Biochemist: The target is an NlpC/P60 family protein from Paenibacillus sp. NEAU-GSW1.

Target sequence: MNYGKHFVGLRYRKHPPQRAMDCSSFVQSVYAKYGISLPRTAIEQSLFGSFVPKNDLRIGDLLFFYVPGKYPFKDIVGHVAIYAGNQTFIHCVAPYKVVITKMSKPYWKKTYLFSKRISALRANRY

Starting nanobody: QVQLQESGGGLVQPGGSLRLSCAASGTISSLRVAGWYRQAPGKERELVASITGRGRTKYAESVEGRFTISRDNVKNTLYLQMNSLKPEDTAMYYCRDFITESWGQGTQVTVSS

Modelled complex:
Amino acid sequence: MNYGKHFVGLRYRKHPPQRAMDCSSFVQSVYAKYGISLPRTAIEQSLFGSFVPKNDLRIGDLLFFYVPGKYPFKDIVGHVAIYAGNQTFIHCVAPYKVVITKMSKPYWKKTYLFSKRISALRANRY
Amino acid sequence: QVQLQESGGGLVQPGGSLRLSCAASGTISSLRVAGWYRQAPGKERELVASITGRGRTKYAESVEGRFTISRDNVKNTLYLQMNSLKPEDTAMYYCRDFITESWGQGTQVTVSS
């Protein structure tokens, strides 16, 4: 099955997933629909998958960001989003609030850390 | 939820050394971003040292060069090596997991002659 096909149409502006309480629970809920079980927190999710260069992003890839002031270090993952194509990503920013954001928006450009691509084979073996 | 248990505190003379341990049980994120705090009588709890699971560290200025934080990823155990101890280091020392916001019960360190 094509990895990218699993995540086409992951726009939940009107009807967000029931588990969209925070960024990582949203990602967890989305991936669960395709049989991929991800851990609860953004930091744990960032340990899965293969690194993806910014210029090779595909719909469904995970984007990881730091959140200023959340941890003692500025490079610790504090937020996770799903690449939605066209240099945009979809993410939960508050309970039941899922939005699409441009990667070029200054806050998100500054706080970007890295991206990961998750596959069913790696999720099953981890 | 992460459960944290500190050990290794005790009474030591000025200039002495102690090694604190904090054992964690729970998820794979246990102590991935963690630290040691201390609280002296009548004072507020203060951050002493922090570490990531990949080994990056940060220290309070008052302990720089004397204390070393480390983590054993296999045992899910956080350590604080305390050298050249001073009476001012006397405090209850607490382990914290920043991700789960969990605290341990504390272990007492007393530095006196």
């Amino acid at each position: 099955m094509n990895y990218g096909k699993h995540f086409v149409g992951l726009r939940y502006r009107k009807h967000p997933p029931q588990r969209a309480m925070d960024c990582s629970s949203f990602v967890q809920s989305v991936y669960a629909k395709y049989g991929i079980s991800l851990p609860r927190t953004a930091i744990e999710q960032s340990l899965f998958g293969s690194f993806v260069p910014k210029n090779d992003l595909r719909i469904g890839d995970l984007l990881f960001f730091y959140v200023p002031g959340k941890y003692p270090f500025k490079d610790i993952v504090g937020h996770v989003a799903i690449y939605a194509g066209n240099q945009t990503f979809i993410h939960c920013v508050a309970p039941y609030k899922v939005v699409i954001t441009k990667m070029s928006k200054p806050y998100w450009k500054k706080t970007y850390l890295f991206s990961k691509r998750i596959s069913a084979l790696r999720a099953n073996r981890y | 939820q992460v459960q944290l248990q500190e050990s290794g505190g005790g009474l030591v003379q000025p200039g002495g050394s102690l090694r604190l341990s904090c054992a964690a049980s729970g998820t794979i994120s246990s102590l991935r971003v963690a630290g040691w705090y201390r609280q002296a009588p009548g004072k507020e709890r203060e951050l002493v040292a922090s570490i990531t699971g990949r080994g990056r560290t940060k220290y309070a200025e008052s302990v720089e060069g004397r204390f070393t934080i480390s983590r054993d990823n296999v045992k899910n155990t956080l350590y604080l090596q305390m050298n050249s101890l001073k009476p001012e280091d006397t405090a209850m020392y607490y382990c914290r997991d920043f991700i789960t916001e969990s605290w341990g019960q504390g272990t007492q360190v007393t530095v006196s002659s």

Structural biologist: All structures and binding outcomes here are computer predictions, not measurements.

Biochemist: Numbering each chain sequentially, what do the binder replacements p.Ser29Ala and p.Arg56Tyr do?

Structural biologist: They are predicted to weaken binding. Originally, CDR1's Ser29 touches target Glu44, while CDR2's Arg56 lies against target Phe73 and forms a salt bridge with Asp75. Tyrosine cannot supply that charge, though the variant has no reliable pose to confirm the cause. The start remains the working design.

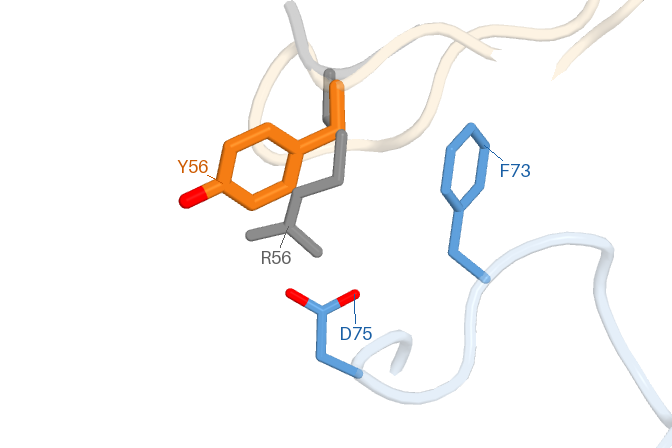
Here p.Arg56Tyr is overlaid on the earlier pose near Phe73 and Asp75, with the old side chain gray, the new orange and target residues blue. Only one of the repeated predictions is pictured each time, with dashes for its possible hydrogen bonds; the text counts only contacts that most of the models share.

Biochemist: What about p.Val33Ala with p.Arg56Ile?

Structural biologist: Predicted affinity falls, so both are dropped. CDR1's Val33 normally contacts target Pro72 and Ile76. Alanine offers less nonpolar surface and isoleucine cannot form a salt bridge, but the binder's placement is uncertain.

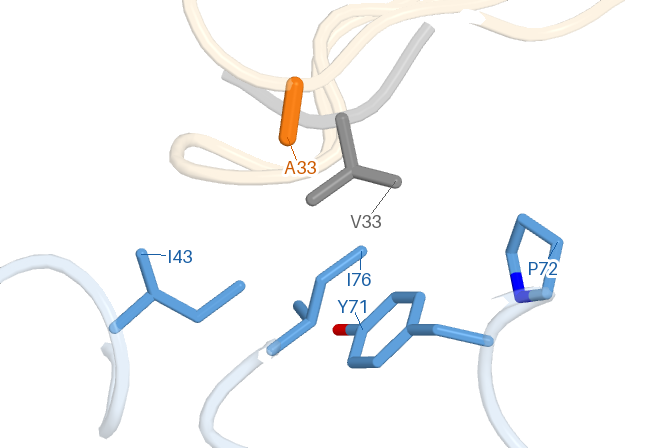
The p.Val33Ala site, with target Tyr71, Pro72 and Ile76.

Biochemist: And p.Ser29Arg with p.Lys58Arg?

Structural biologist: A predicted loss, and neither stays. CDR2's Lys58 hydrogen-bonds to the backbone of target Pro72 and rests on Phe73. Arginine could do likewise, and might pair with target Glu44 from position 29, but no dependable pose explains the result.

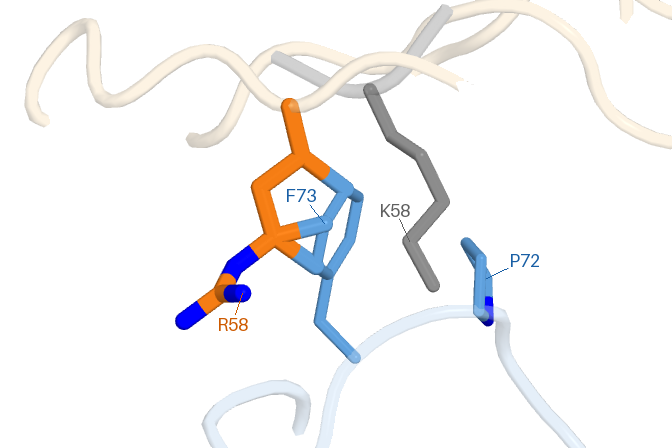
The p.Lys58Arg site, beside target Pro72 and Phe73.

Biochemist: How do p.Arg54Lys and p.Arg56Leu fare in CDR2?

Structural biologist: Predicted affinity decreases, and we discard them. The pose is unresolved, but binder Arg54 had no consistent target contact, so I suspect the loss of Arg56's salt bridge.

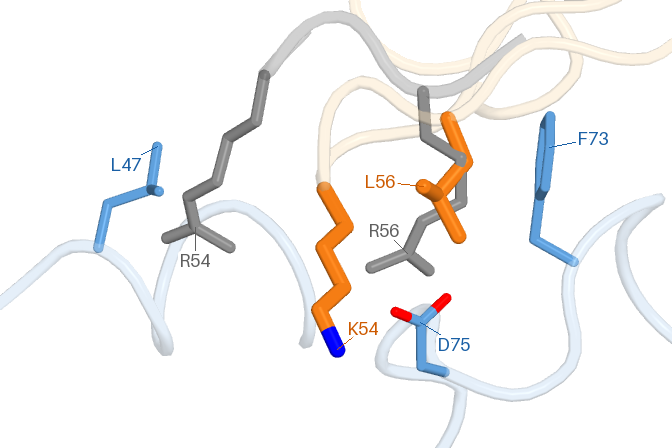
Replacements p.Arg54Lys and p.Arg56Leu overlaid on the earlier pose, with target Leu47, Phe73 and Asp75.

Biochemist: What happens with p.Ser50Gly and p.Lys58Arg?

Structural biologist: Predicted affinity rises, making this the working design. CDR2's Ser50 sat against target Pro72 and Phe73, which glycine only grazes. Arg58 keeps the backbone hydrogen bond and lies against both rings. The pose shifts: the binder's framework Leu47 meets target Pro72, and in CDR3, Ile99's backbone hydrogen-bonds to target Thr41, which Glu101 also touches. Glycine may make room for this, though neither replacement is isolated.

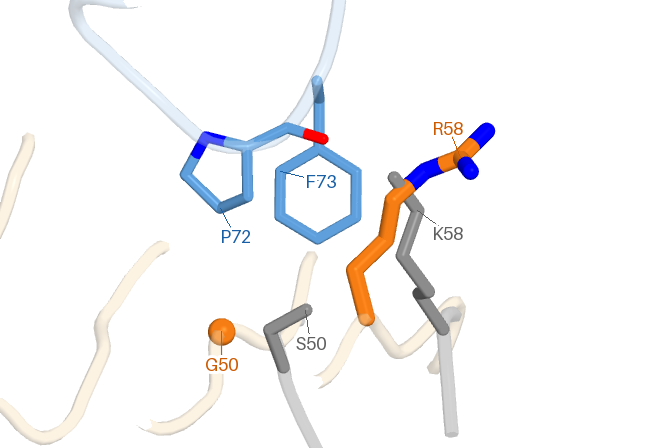
Replacements p.Ser50Gly and p.Lys58Arg, with target Pro72 and Phe73.

Biochemist: From there, p.Gly50Ser and p.Arg58Asp?

Structural biologist: A large predicted loss, so we keep neither. No trustworthy pose emerges. Serine merely restores the original residue, whereas short, acidic aspartate seems ill suited to replace Arg58 against target Pro72 and Phe73.

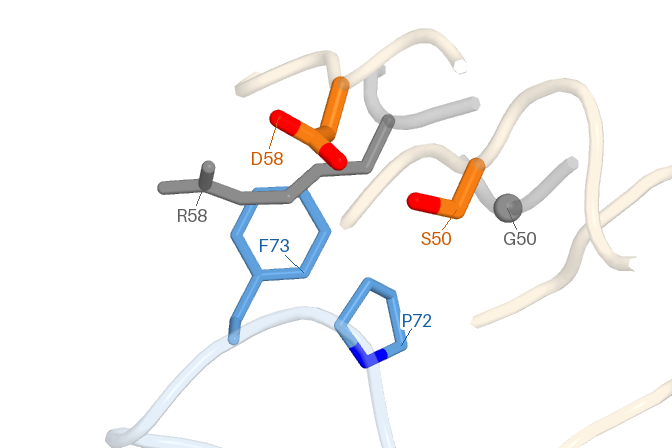
Replacements p.Gly50Ser and p.Arg58Asp, near target Pro72 and Phe73.

Biochemist: What of p.Arg56Ile with p.Arg58Asn?

Structural biologist: Predicted affinity falls sharply, and both go. The binder loses two long, positive side chains that contact target Phe73, one also pairing with Asp75. The shorter, neutral substitutes probably cannot do those jobs, though their placement is unclear.

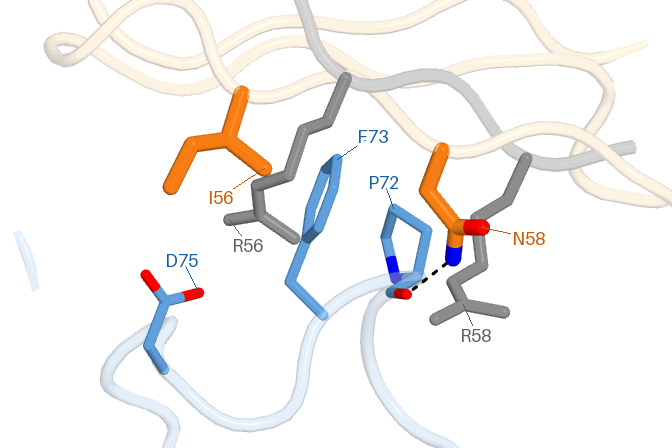
Replacements p.Arg56Ile and p.Arg58Asn, with target Pro72, Phe73 and Asp75.

Biochemist: And p.Arg56Asp with p.Ile99Tyr?

Structural biologist: These are predicted to weaken binding greatly and are rejected. Aspartate may repel target Asp75, while tyrosine may be too bulky where Ile99 meets Ile43 on the target's helix. Without a reliable pose, both ideas remain inferences.

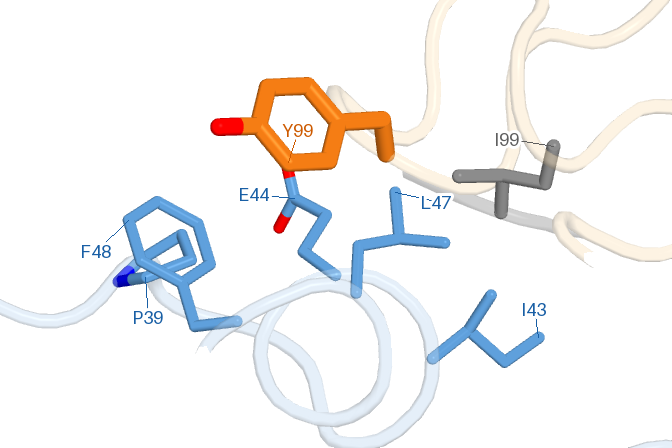
The p.Ile99Tyr site, with target Ile43, Glu44 and Leu47.

Biochemist: How about p.Arg58Lys with p.Phe98Ile?

Structural biologist: Predicted affinity drops steeply, so the working design stands. The new pose is uncertain. Lysine contacted target Pro72 and Phe73 in the starting design, which directs suspicion toward CDR3, where Phe98's ring lay against target Tyr71 and Pro72.

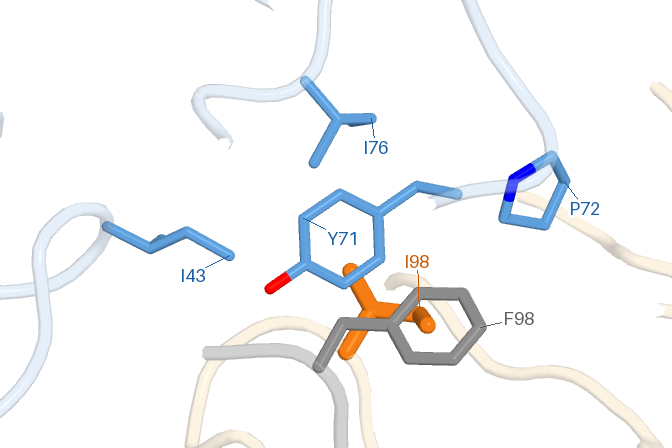
The p.Phe98Ile site, with target Tyr71, Pro72 and Ile76.

Biochemist: Suppose p.Phe98Ile comes with p.Thr57Phe instead?

Structural biologist: Again a large predicted loss, with nothing kept and no settled pose. CDR2's Thr57 only brushed target Phe73. Both variants with Ile98 fare badly, suggesting that a branched side chain cannot replace a flat aromatic face here.

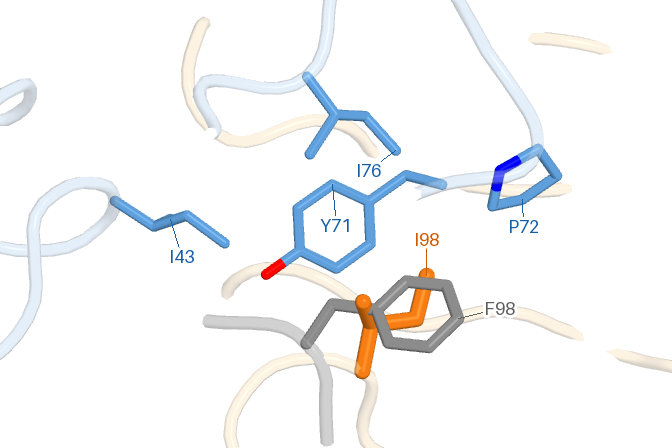
Replacement p.Phe98Ile, near target Ile43, Tyr71 and Pro72.

Biochemist: What do p.Ile99Tyr and p.Thr100Asn give?

Structural biologist: Predicted affinity decreases substantially, and we drop both. Binder Thr100 made only glancing contact with target Thr41 and Glu44. The pose is doubtful, but Tyr99 recurs in a poor variant, consistent with limited room beside target Ile43.

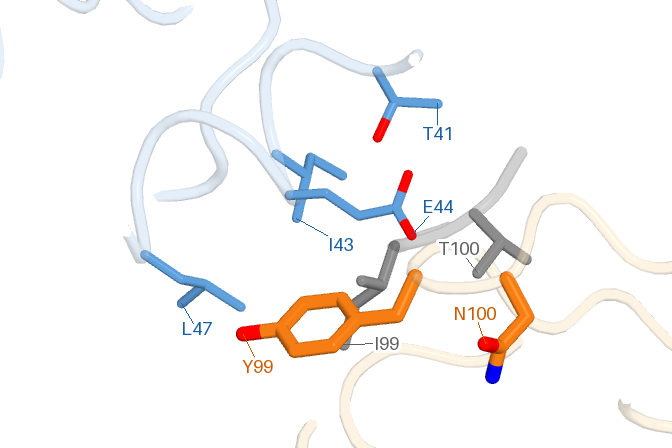
Replacements p.Ile99Tyr and p.Thr100Asn, with target Thr41, Ile43 and Glu44.

Biochemist: And p.Phe98Trp with p.Ile99Leu?

Structural biologist: A large predicted gain, giving a new working design. Tryptophan's broader ring retains target Tyr71 and Pro72 and also reaches Phe73 and Ile76. Leu99 preserves the backbone hydrogen bond to target Thr41 and the contact with Ile43, adding Glu44. This wider packing plausibly outweighs a lost hydrogen bond between binder Glu101 and target Tyr71.

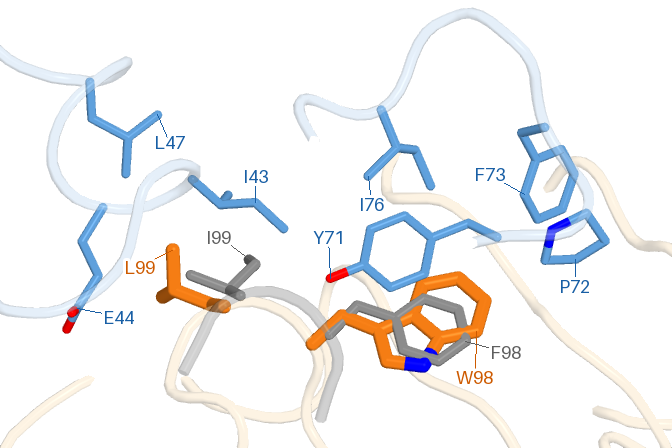
Replacements p.Phe98Trp and p.Ile99Leu, with target Ile43, Glu44, Tyr71, Pro72, Phe73 and Ile76.

Biochemist: What about p.Val33Arg and p.Thr52Ala?

Structural biologist: They are predicted to strengthen binding, and both join the working design. Binder Val33 had by now lost steady contact, and arginine just brushes target Ile43, Leu47 and Ile76. In CDR2, Ala52 touches target Phe73 as threonine did. These modest changes don't clearly explain the gain.

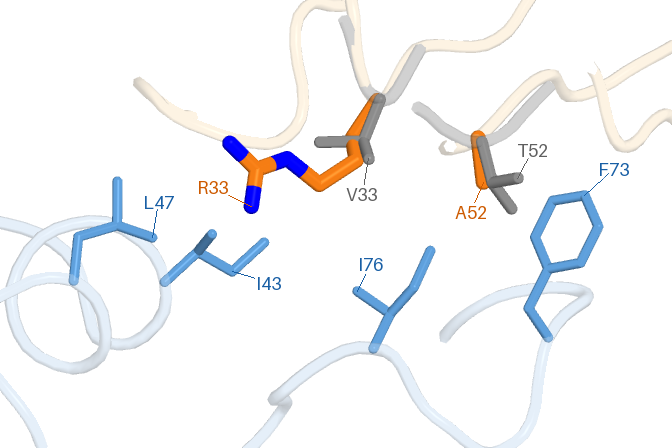
Replacements p.Val33Arg and p.Thr52Ala, with target Ile43, Leu47, Phe73 and Ile76.

Biochemist: How do the reversions p.Arg33Val and p.Trp98Phe compare?

Structural biologist: Predicted affinity falls, so neither is adopted. Valine trades arginine's light contacts for packing on target Ile76, and binder Glu101 gains a salt bridge to target Lys70 and a hydrogen bond to Tyr71. However, the smaller ring at 98 loses target Phe73 and Ile76, which may matter more.

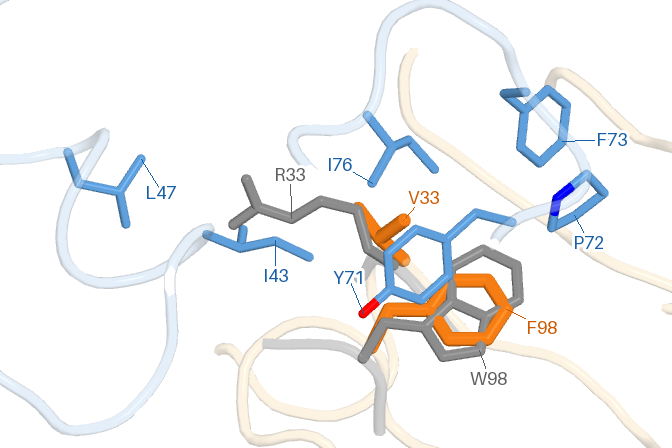
Replacements p.Arg33Val and p.Trp98Phe, with target Tyr71, Pro72, Phe73 and Ile76.

Biochemist: And p.Arg58Lys with p.Glu101Ile?

Structural biologist: The predicted loss is large, and both are set aside. Lysine keeps arginine's packing on target Pro72 and Phe73 and adds a hydrogen bond to Pro72's backbone. Isoleucine loosens Glu101's contact with target Thr41 and removes a charge, making it the likelier cause, though the contact change looks small for such a drop.

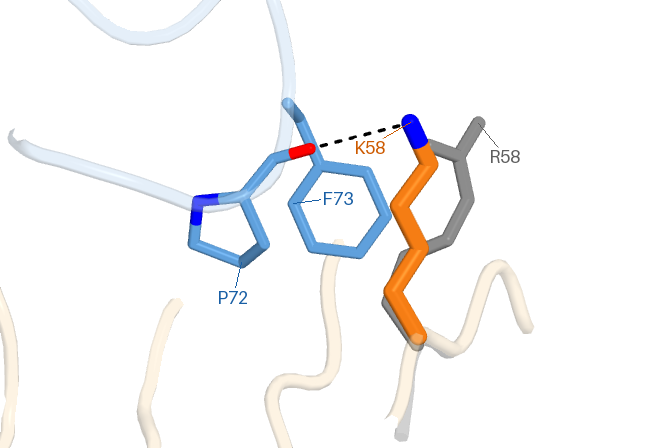
Replacement p.Arg58Lys, beside target Pro72 and Phe73.

Biochemist: What happens with p.Arg33Pro and p.Glu101Pro?

Structural biologist: Predicted affinity decreases sharply, and we retain neither. Arg33 lightly touched the target's Ile43, Leu47 and Ile76, and Glu101 met its Thr41. Proline restricts the backbone and removes its amide hydrogen, so either could distort the binder, but no credible pose shows this.

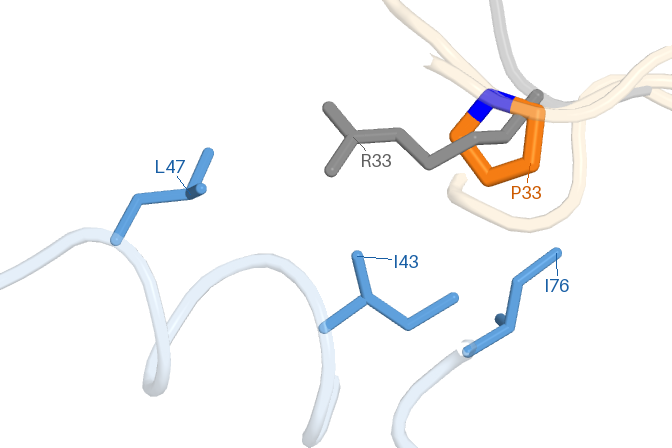
Replacement p.Arg33Pro overlaid on the earlier pose, with target Ile43, Leu47 and Ile76.

Biochemist: How about p.Arg33Phe with p.Leu99Ile?

Structural biologist: The pair is predicted to weaken binding and is dropped. Phe33 makes no lasting contact in place of arginine's light ones. Ile99 holds target Thr41 and Ile43 but loses Glu44, perhaps because it branches closer to the backbone than leucine.

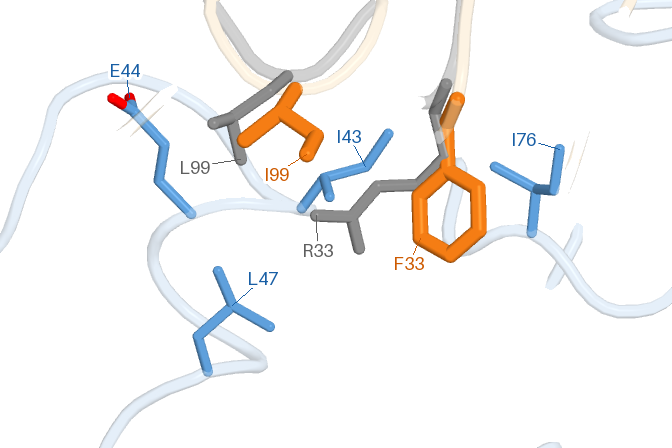
Replacements p.Arg33Phe and p.Leu99Ile, with target Ile43, Glu44, Leu47 and Ile76.

Biochemist: And p.Arg33Val with p.Arg58Lys?

Structural biologist: Predicted affinity is essentially unchanged, so the working design stays. Val33 contacts target Ile76, and Lys58 covers target Pro72 and Phe73 as arginine does. Both appear tolerated, which points to p.Trp98Phe and p.Glu101Ile as the costly partners in their earlier pairings.

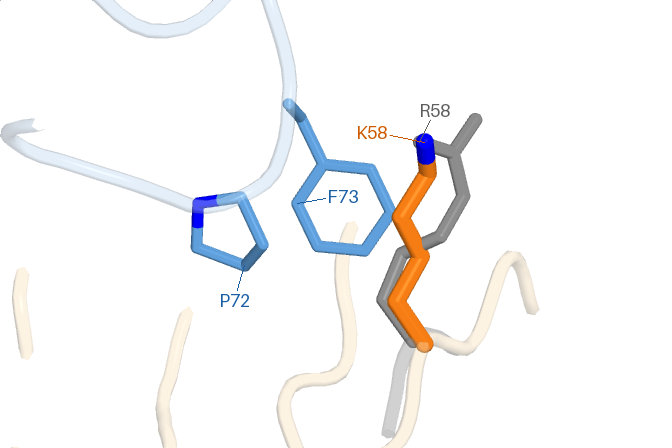
The p.Arg58Lys site, with target Pro72 and Phe73.

Biochemist: Which design comes out best overall?

Structural biologist: The one carrying p.Val33Arg, p.Ser50Gly, p.Thr52Ala, p.Lys58Arg, p.Phe98Trp and p.Ile99Leu. Its interface is confidently modelled, and its predicted affinity is far above the start's.

Final sequence: QVQLQESGGGLVQPGGSLRLSCAASGTISSLRRAGWYRQAPGKERELVAGIAGRGRTRYAESVEGRFTISRDNVKNTLYLQMNSLKPEDTAMYYCRDWLTESWGQGTQVTVSS

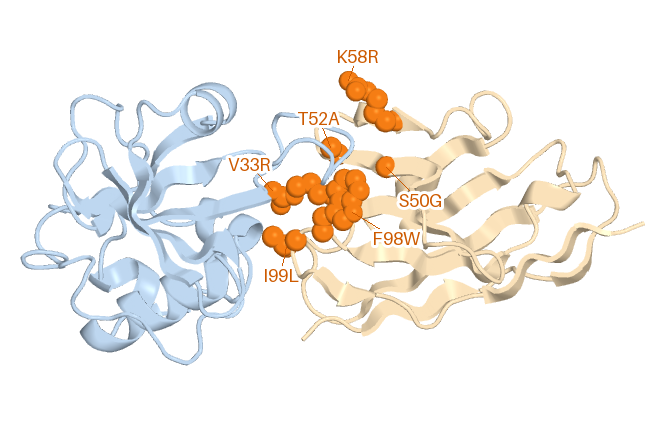
The final complex, with the target pale blue, the binder pale orange and side chains differing from the start as orange spheres.

Biochemist: So what does this target want from a binder?

Structural biologist: The predictions favor close packing around the target's Tyr71, Pro72, Phe73 and Ile76 loop. That calls for a broad aromatic at binder position 98, preferably tryptophan, arginine or lysine at 58, and Arg56 to meet Phe73 and pair with Asp75. The binder's Leu47, Gly50 and Ala52 complete that surface. At the target's Thr41, Ile43 and Glu44, they favor Leu99, with its backbone hydrogen bond, and Glu101. Position 33 accepts arginine or valine.

They disfavor replacing Arg56, putting aspartate or asparagine at 58, isoleucine at 98 or 101, tyrosine at 99, and proline at 33 or 101. Because replacements came in pairs, these individual preferences remain inferences.